Side-chain replacements in a minibinder against a Corynebacterium RelE/ParE family toxin

The site on this type II toxin-antitoxin system toxin posed a mixed chemical problem. Its helices and strands presented aromatic and aliphatic side chains, which favor burial, beside acidic ones, which need water or a polar partner. An 84-residue minibinder had to accommodate both.

Target sequence: MTVWISELAERDLLEIWQYTAAEWSEQQADVYVEAFAAQFSLLAAQPGAGHSIDEVRPDYRRSRQGSHLIFYRPKRDGIEVIRILHEKMDPTLHL

Starting binder: MKKKKEEKRELLEELSERVLKMAKQGLASIKFAKVMFNLLYQQVMNIDDDDDDDYEYAQRMFDSFIEELEELAEKRKKKKKKKR

Computed backbone of the complex, before any changes:
């Protein structure tokens, strides 16, 4: 099972690490980012585990990790992570 | 065959350079770089699989990248000790 990550999602992860490191610690930021990686693997094994957001984008789904939502779509042998947005952000502005 | 092999190798080189730059420039931790590389490395390894030479090359790139990160981590530990 493969996890594809968009260039924007790569930047989202880096920004999340940087924000978390500044607000708490690098150790906590590392743990949080490791949790994202683990969640990506779980979703790749079961792409239907998240919630559908067809009203925003057809075929897209979302799954929560901490204070962030992982926006992804199923692919043939896994998932593609499109964006990782803070729960308070408006996804229609960022997808 | 040669086109596929060269394309995958170029992607691995670009990936390692991008992720290593993040760590060297202090934009993220060494552990973040390892997590990011592993995630991106996996997707490159799934491009046009079935070639043993590509697999061996990719494993060597992965090992070399991890070794560079470990050396960077060691240098930072020594630098912190000297400042104390």
């Amino acid at each position: 099972m493969t996890v594809w990550i968009s260039e924007l999602a790569e930047r989202d992860l880096l920004e999340i690490w940087q924000y978390t490191a500044a607000e708490w610690s690098e150790q906590q930021a590392d743990v949080y980012v490791e949790a994202f990686a683990a969640q990506f693997s779980l979703l790749a094994a079961q792409p239907g585990a998240g919630h559908s957001i067809d009203e925003v984008r057809p075929d897209y789904r979302r799954s929560r990790q901490g204070s962030h939502l992982i926006f992804y779509r199923p692919k043939r042998d896994g998932i593609e992570v499109i964006r990782i947005l803070h729960e308070k952000m408006d996804p229609t502005l960022h997808l | 065959m040669k086109k596929k092999k060269e394309e995958k190798r170029e992607l691995l080189e670009e990936l390692s350079e991008r992720v290593l730059k993040m760590a060297k420039q202090g934009l993220a931790s060494i552990k973040f770089a390892k997590v990011m590389f592993n995630l991106l490395y996996q997707q490159v390894m799934n491009i046009d699989d079935d070639d043993d030479d590509d697999y061996e090359y990719a494993q060597r790139m992965f090992d070399s990248f991890i070794e560079e990160l470990e050396e960077l981590a060691e240098k930072r530990k020594k630098k912190k000790k000297k400042k104390r």

All structures and outcomes here came from a prediction model, and real binding may differ. Each design was built on the best one so far, called the parent, and compared with it. Replacements always refer to the binder.

1. The first replacement was F32L, in helix 2, where the phenylalanine lay against target L13, L14, W17 and V33. Predicted affinity fell sharply relative to the parent, and the starting binder was kept. The model could no longer place the binder reliably. Leucine is hydrophobic too, so the likely problem was losing a broad, flat ring able to span this patch.

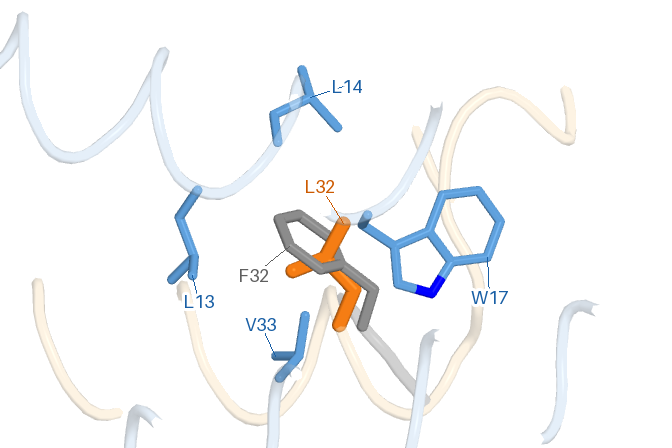
F32L beside target L13, L14, W17 and V33, with the old side chain gray, the new one orange and target residues blue. The close-ups each come from a single predicted structure, whose polar contacts are dashed; the text follows the consensus of the predictions, so the two can differ.

2. This design combined L27W, F32Y and N46L. Loop residue L27 hydrogen-bonded to target Q18 through the backbone, F32 covered the hydrophobic patch, and N46 in helix 2 touched and hydrogen-bonded to target T2. Relative to the parent, the set left the predicted association about the same and was not adopted. W27 kept the backbone bond, while Y32 kept the ring's contacts and added a hydrogen bond to the target L14 backbone. L46 lost its hydrogen bond but touched target T2 and W4. An aromatic ring at 32 seemed sufficient, though offsetting effects were possible.

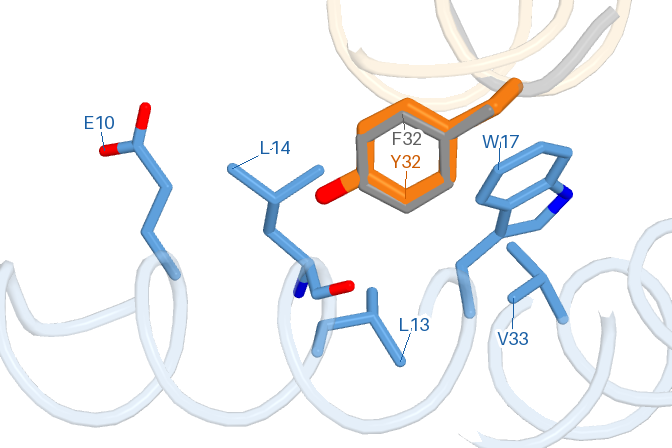
F32Y with target E10, L13, L14, W17 and V33.

3. L39E changed a helix 2 leucine that rested against target A37 and F40. It was a large predicted loss for binding and was dropped. The glutamate touched target I5 in place of those residues. A carboxylate is costly to strip of water, and these nonpolar neighbors probably offered nothing in return.

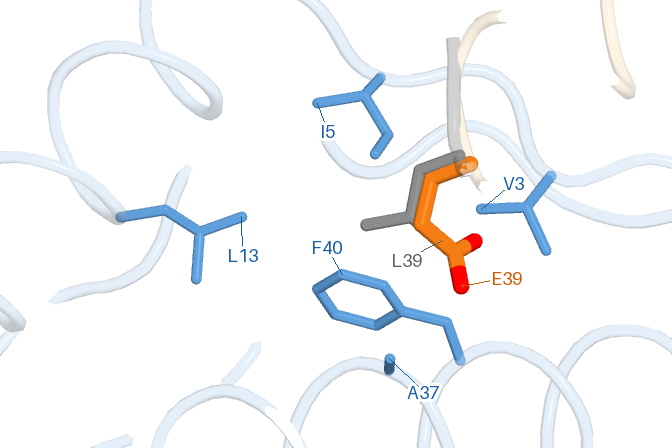
L39E with target V3, I5, L13, A37 and F40.

4. N46M replaced the asparagine that hydrogen-bonded to target T2. Carrying it, the binder was essentially unchanged in predicted binding, so the parent stayed. Methionine still touched T2 without the bond, suggesting that this polar interaction was worth little.

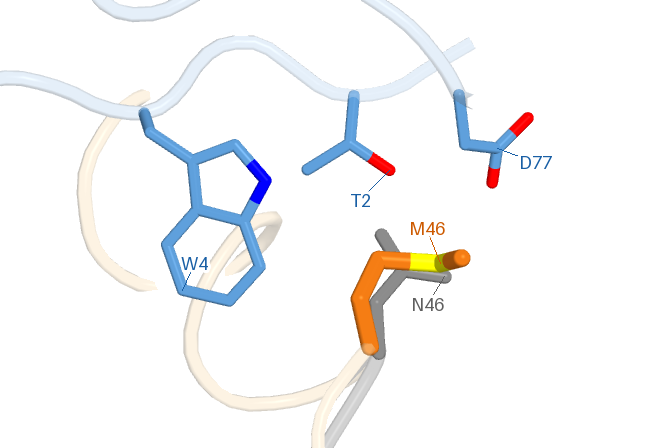
N46M with target T2, W4 and D77.

5. Q43M altered a helix 2 glutamine that touched target W4 and hydrogen-bonded to the target I5 backbone. When it was modeled, the complex was stabilized, and this design became the parent. Methionine gave up the bond but lay against both W4 and I5. Binder N46 and I47 also reached W4, binder M22 met target L14, and N46 lost its bond to target T2. A flexible nonpolar side chain apparently suited this strand better than an amide and let its neighbors settle closer.

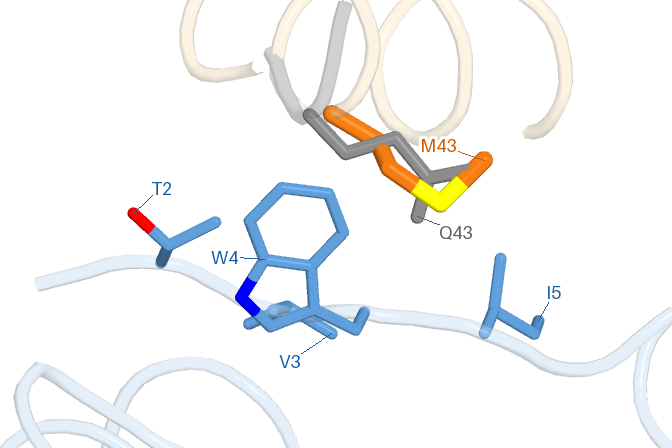
Q43M with target T2, V3, W4 and I5.

6. E68Q removed a charge in helix 3, at a position with no persistent target contact. Computed affinity stayed about level with the parent's, and the replacement was not kept. Glutamine made no lasting contact either, as might be expected away from the interface.

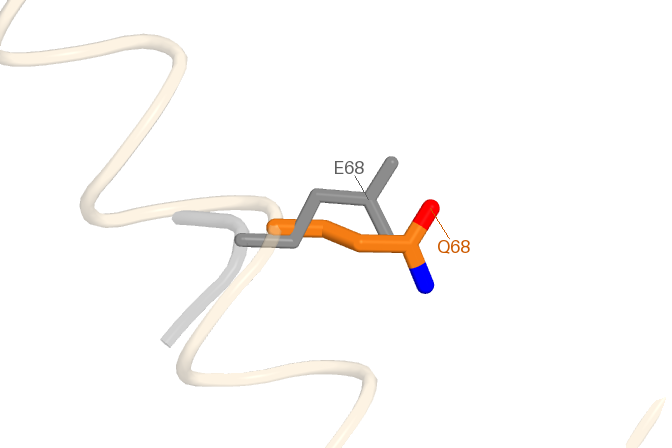
E68Q, with no target residue near enough to draw.

7. V35E replaced a helix 2 valine in contact with target V33. Relative to the parent, it greatly weakened the predicted association and was discarded. No dependable binding arrangement emerged. The charge probably sat badly against a nonpolar partner, and nearby target E34 may have repelled it.

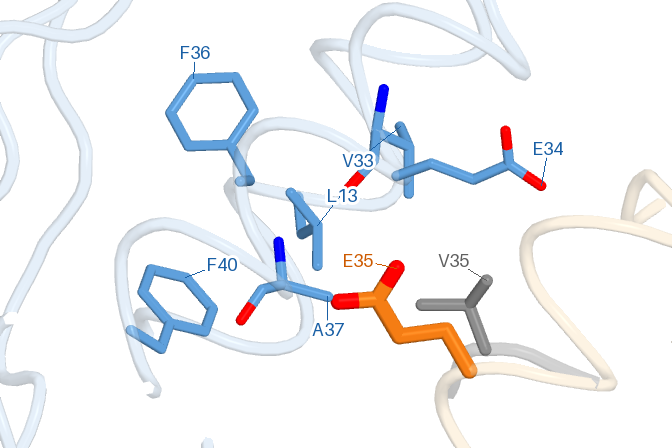
V35E laid onto the parent's pose, with target L13, V33, E34, F36, A37 and F40.

8. E68Q, L72F and R76Q came together, all at helix 3 positions without sustained target contact. The combination was a predicted loss for binding and was set aside. None of the new residues engaged the target, although binder N46 regained its bond to target T2 and lost touch with W4. Since E68Q alone had been neutral, L72F or R76Q was the likelier cause, but the contacts did not explain how.

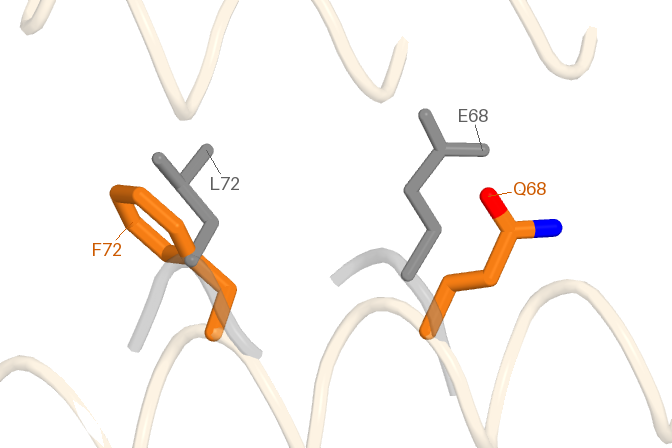
E68Q and L72F, with no target residue close enough to show.

9. The next design carried K31R, F65I and E68Q. K31 in helix 2 lay against target D30 and E34 and formed a salt bridge with E34, while the other positions, in helix 3, had no regular target contact. With these replacements, the binder improved on the parent in predicted binding, and all three were carried forward. R31 formed salt bridges with both D30 and E34, whereas I65 and Q68 stayed clear of the target. Arginine's broad guanidinium group can span neighboring carboxylates, a plausible explanation, but K31R was never tested alone.

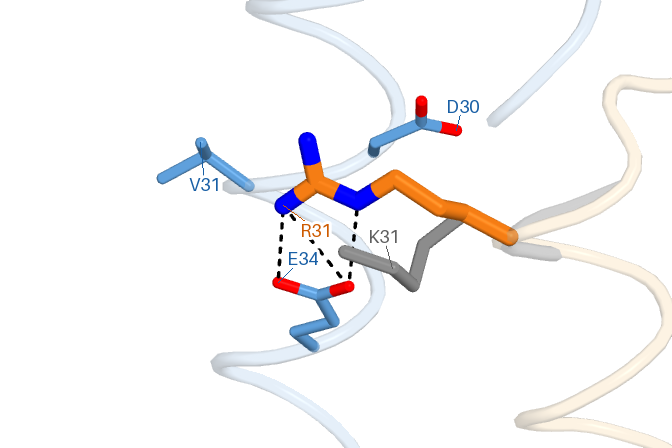
K31R with target D30, V31 and E34.

10. L27E put an acid at the loop position that made a backbone hydrogen bond to target Q18. When it was modeled, the complex was about as stable as before, and the parent was retained. The bond survived, though binder M22 lost contact with target L14. As with W27 earlier, a backbone interaction seemed to demand little of the side chain.

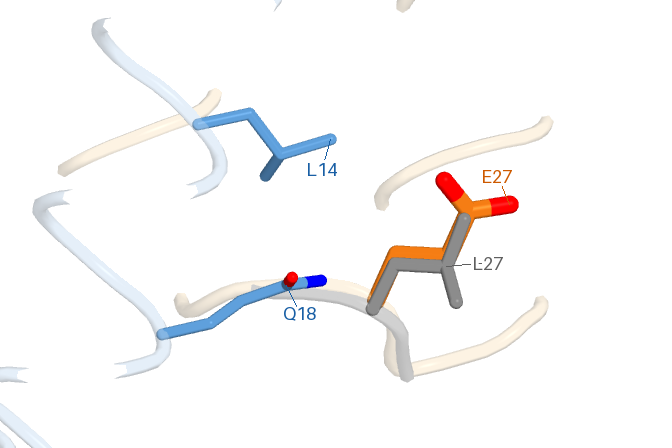
L27E with target L14 and Q18.

11. This design made R18K, R31Q and L40F. R18 in helix 1 formed a salt bridge with target E10, R31 bridged target D30 and E34, and L40 in helix 2 touched E10. Predicted affinity decreased against the parent, so the set was dropped. K18 kept its salt bridge, Q31 touched both acids but offered only a hydrogen bond to E34, and binder F40 touched target I5 and E10. Binder M22, M43 and N46 lost contact with target L14, I5 and W4, respectively. Losing the charge at 31 or crowding the strand with a ring could each have contributed.

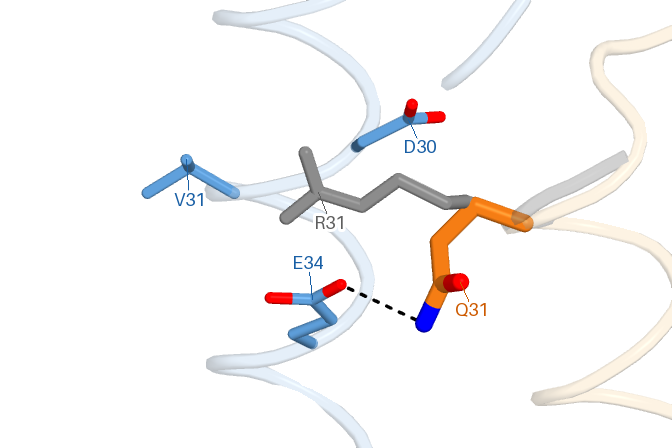
R31Q with target D30, V31 and E34.

12. R18K was next joined by V35K and L39H. In the parent, R18 paired with target E10, V35 touched target V33, and L39 touched target F40. Together the replacements severely weakened the predicted association and were not kept. The binder's position became too uncertain to assign contacts. Polar groups at 35 and 39 were the likely trouble, echoing the glutamates tried there, though their shares could not be separated.

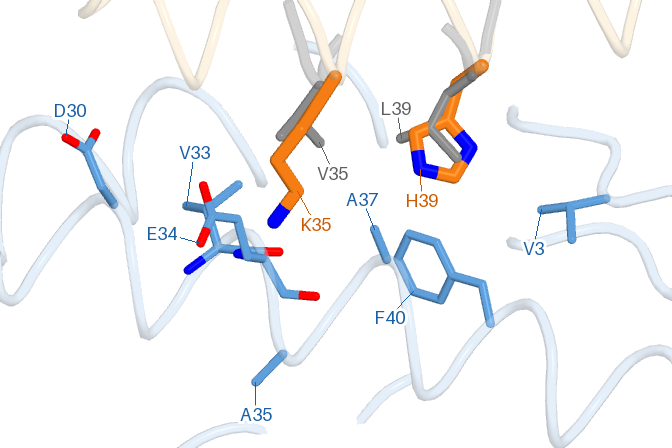
L39H and V35K laid onto the parent's pose, with target V3, D30, V33, E34, A37 and F40.

13. K24D and Q25E, at helix 1 positions lacking steady target contact, accompanied N46S, where asparagine touched target T2 and W4. The set was predicted to be roughly binding-neutral, and the parent stood. The new acids did not engage the target, and serine touched only T2. Position 46 again appeared tolerant.

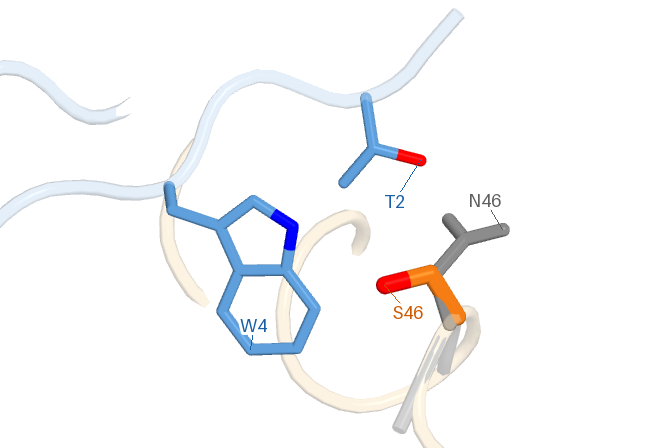
N46S with target T2 and W4.

14. L27M, F32V and L39N changed the loop residue bonded to target Q18, the ring on the patch around target W17, and the leucine against target F40. Carrying them, the binder was heavily impaired in predicted binding, and the parent remained. The model found no convincing placement. Position 27 had tolerated very different residues, so the small valine and polar asparagine were the stronger suspects.

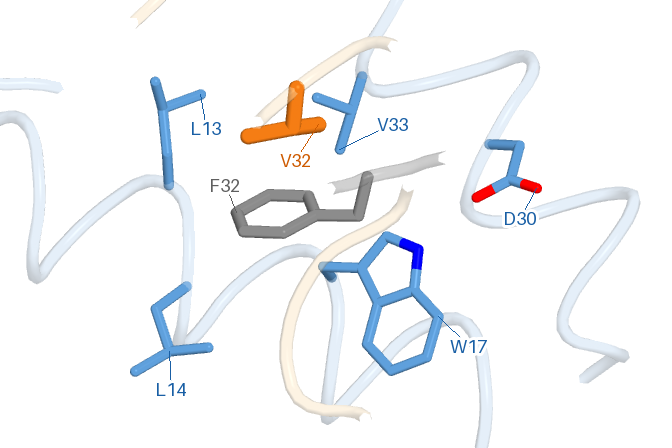
F32V with target L13, L14, W17, D30 and V33.

15. R18K, R31V and F32M altered the partner of target E10, the bridge to target D30 and E34, and the ring beside target W17. When they were modeled, the complex was strongly destabilized, and the design was dropped. The binder shifted, K18 had no lasting contact, and binder I47 left target W4. V31 touched both acids but could not pair with their charges. M32 reached the same residues as phenylalanine, but touching them need not mean fitting as well. Lost salt bridges and the missing ring may both have mattered.

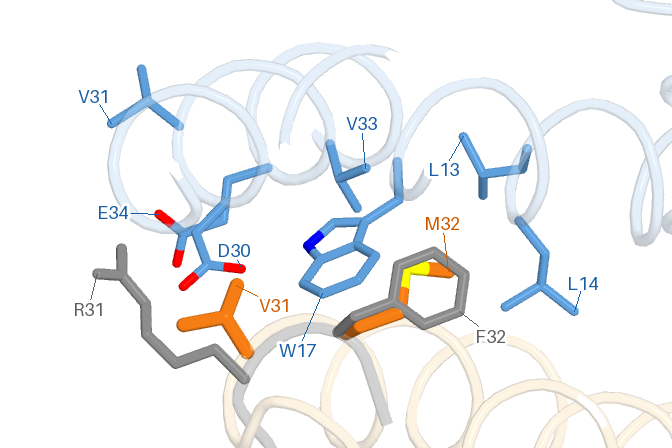
F32M and R31V with target L13, L14, W17, D30, V33 and E34.

16. L40M, N46S and D52E were combined. L40 touched target E10, N46 touched target T2 and W4, and loop residue D52 had no consistent target contact. Expected affinity fell below the parent's, and the replacements were not adopted. M40 still met E10 and E52 remained unengaged, but S46 and binder I47 both lacked contact with W4. N46S had been tolerated in design 13, so the further loss around W4 or the other replacements may have been responsible.

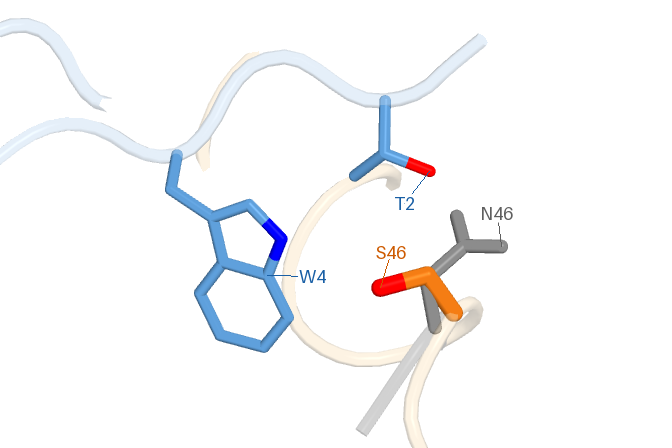
N46S beside target T2 and W4.

The best overall was design 9, carrying K31R, Q43M, F65I and E68Q. Its predicted binding was far better than the starting binder's, and its interface was modeled with confidence.

Final binder: MKKKKEEKRELLEELSERVLKMAKQGLASIRFAKVMFNLLYQMVMNIDDDDDDDYEYAQRMFDSIIEQLEELAEKRKKKKKKKR

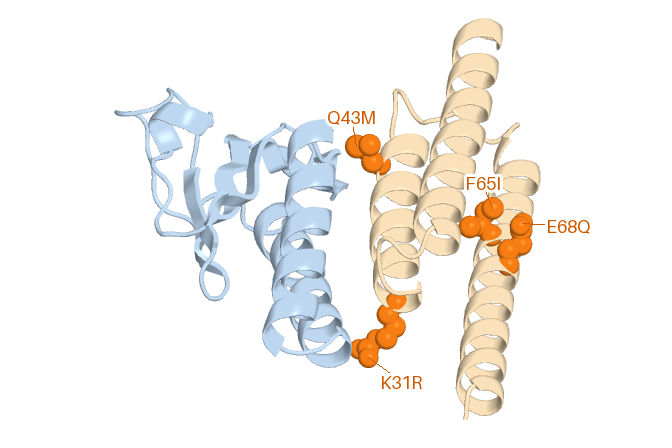
The whole final complex, with the target pale blue, the binder pale orange and side chains that differ from the start as orange spheres.

The predictions favored a hydrophobic face on binder helix 2. Position 32 needed an aromatic ring over target L13, L14, W17 and V33, with phenylalanine retained and tyrosine apparently tolerated. Positions 35 and 39 favored nonpolar side chains against target V33 and F40. Methionine at 43, against target W4 and I5, gave the only predicted gain traceable to a single replacement.

Around that face, the model favored arginine at 31 for target D30 and E34, and keeping R18 and L40 beside target E10, although this evidence came from combined replacements. Positions 27 and 46 accepted varied side chains. The main things to avoid, by these predictions, were non-aromatic residues at 32, charged or polar residues at 35 and 39, and probably loss of the positive charge at 31.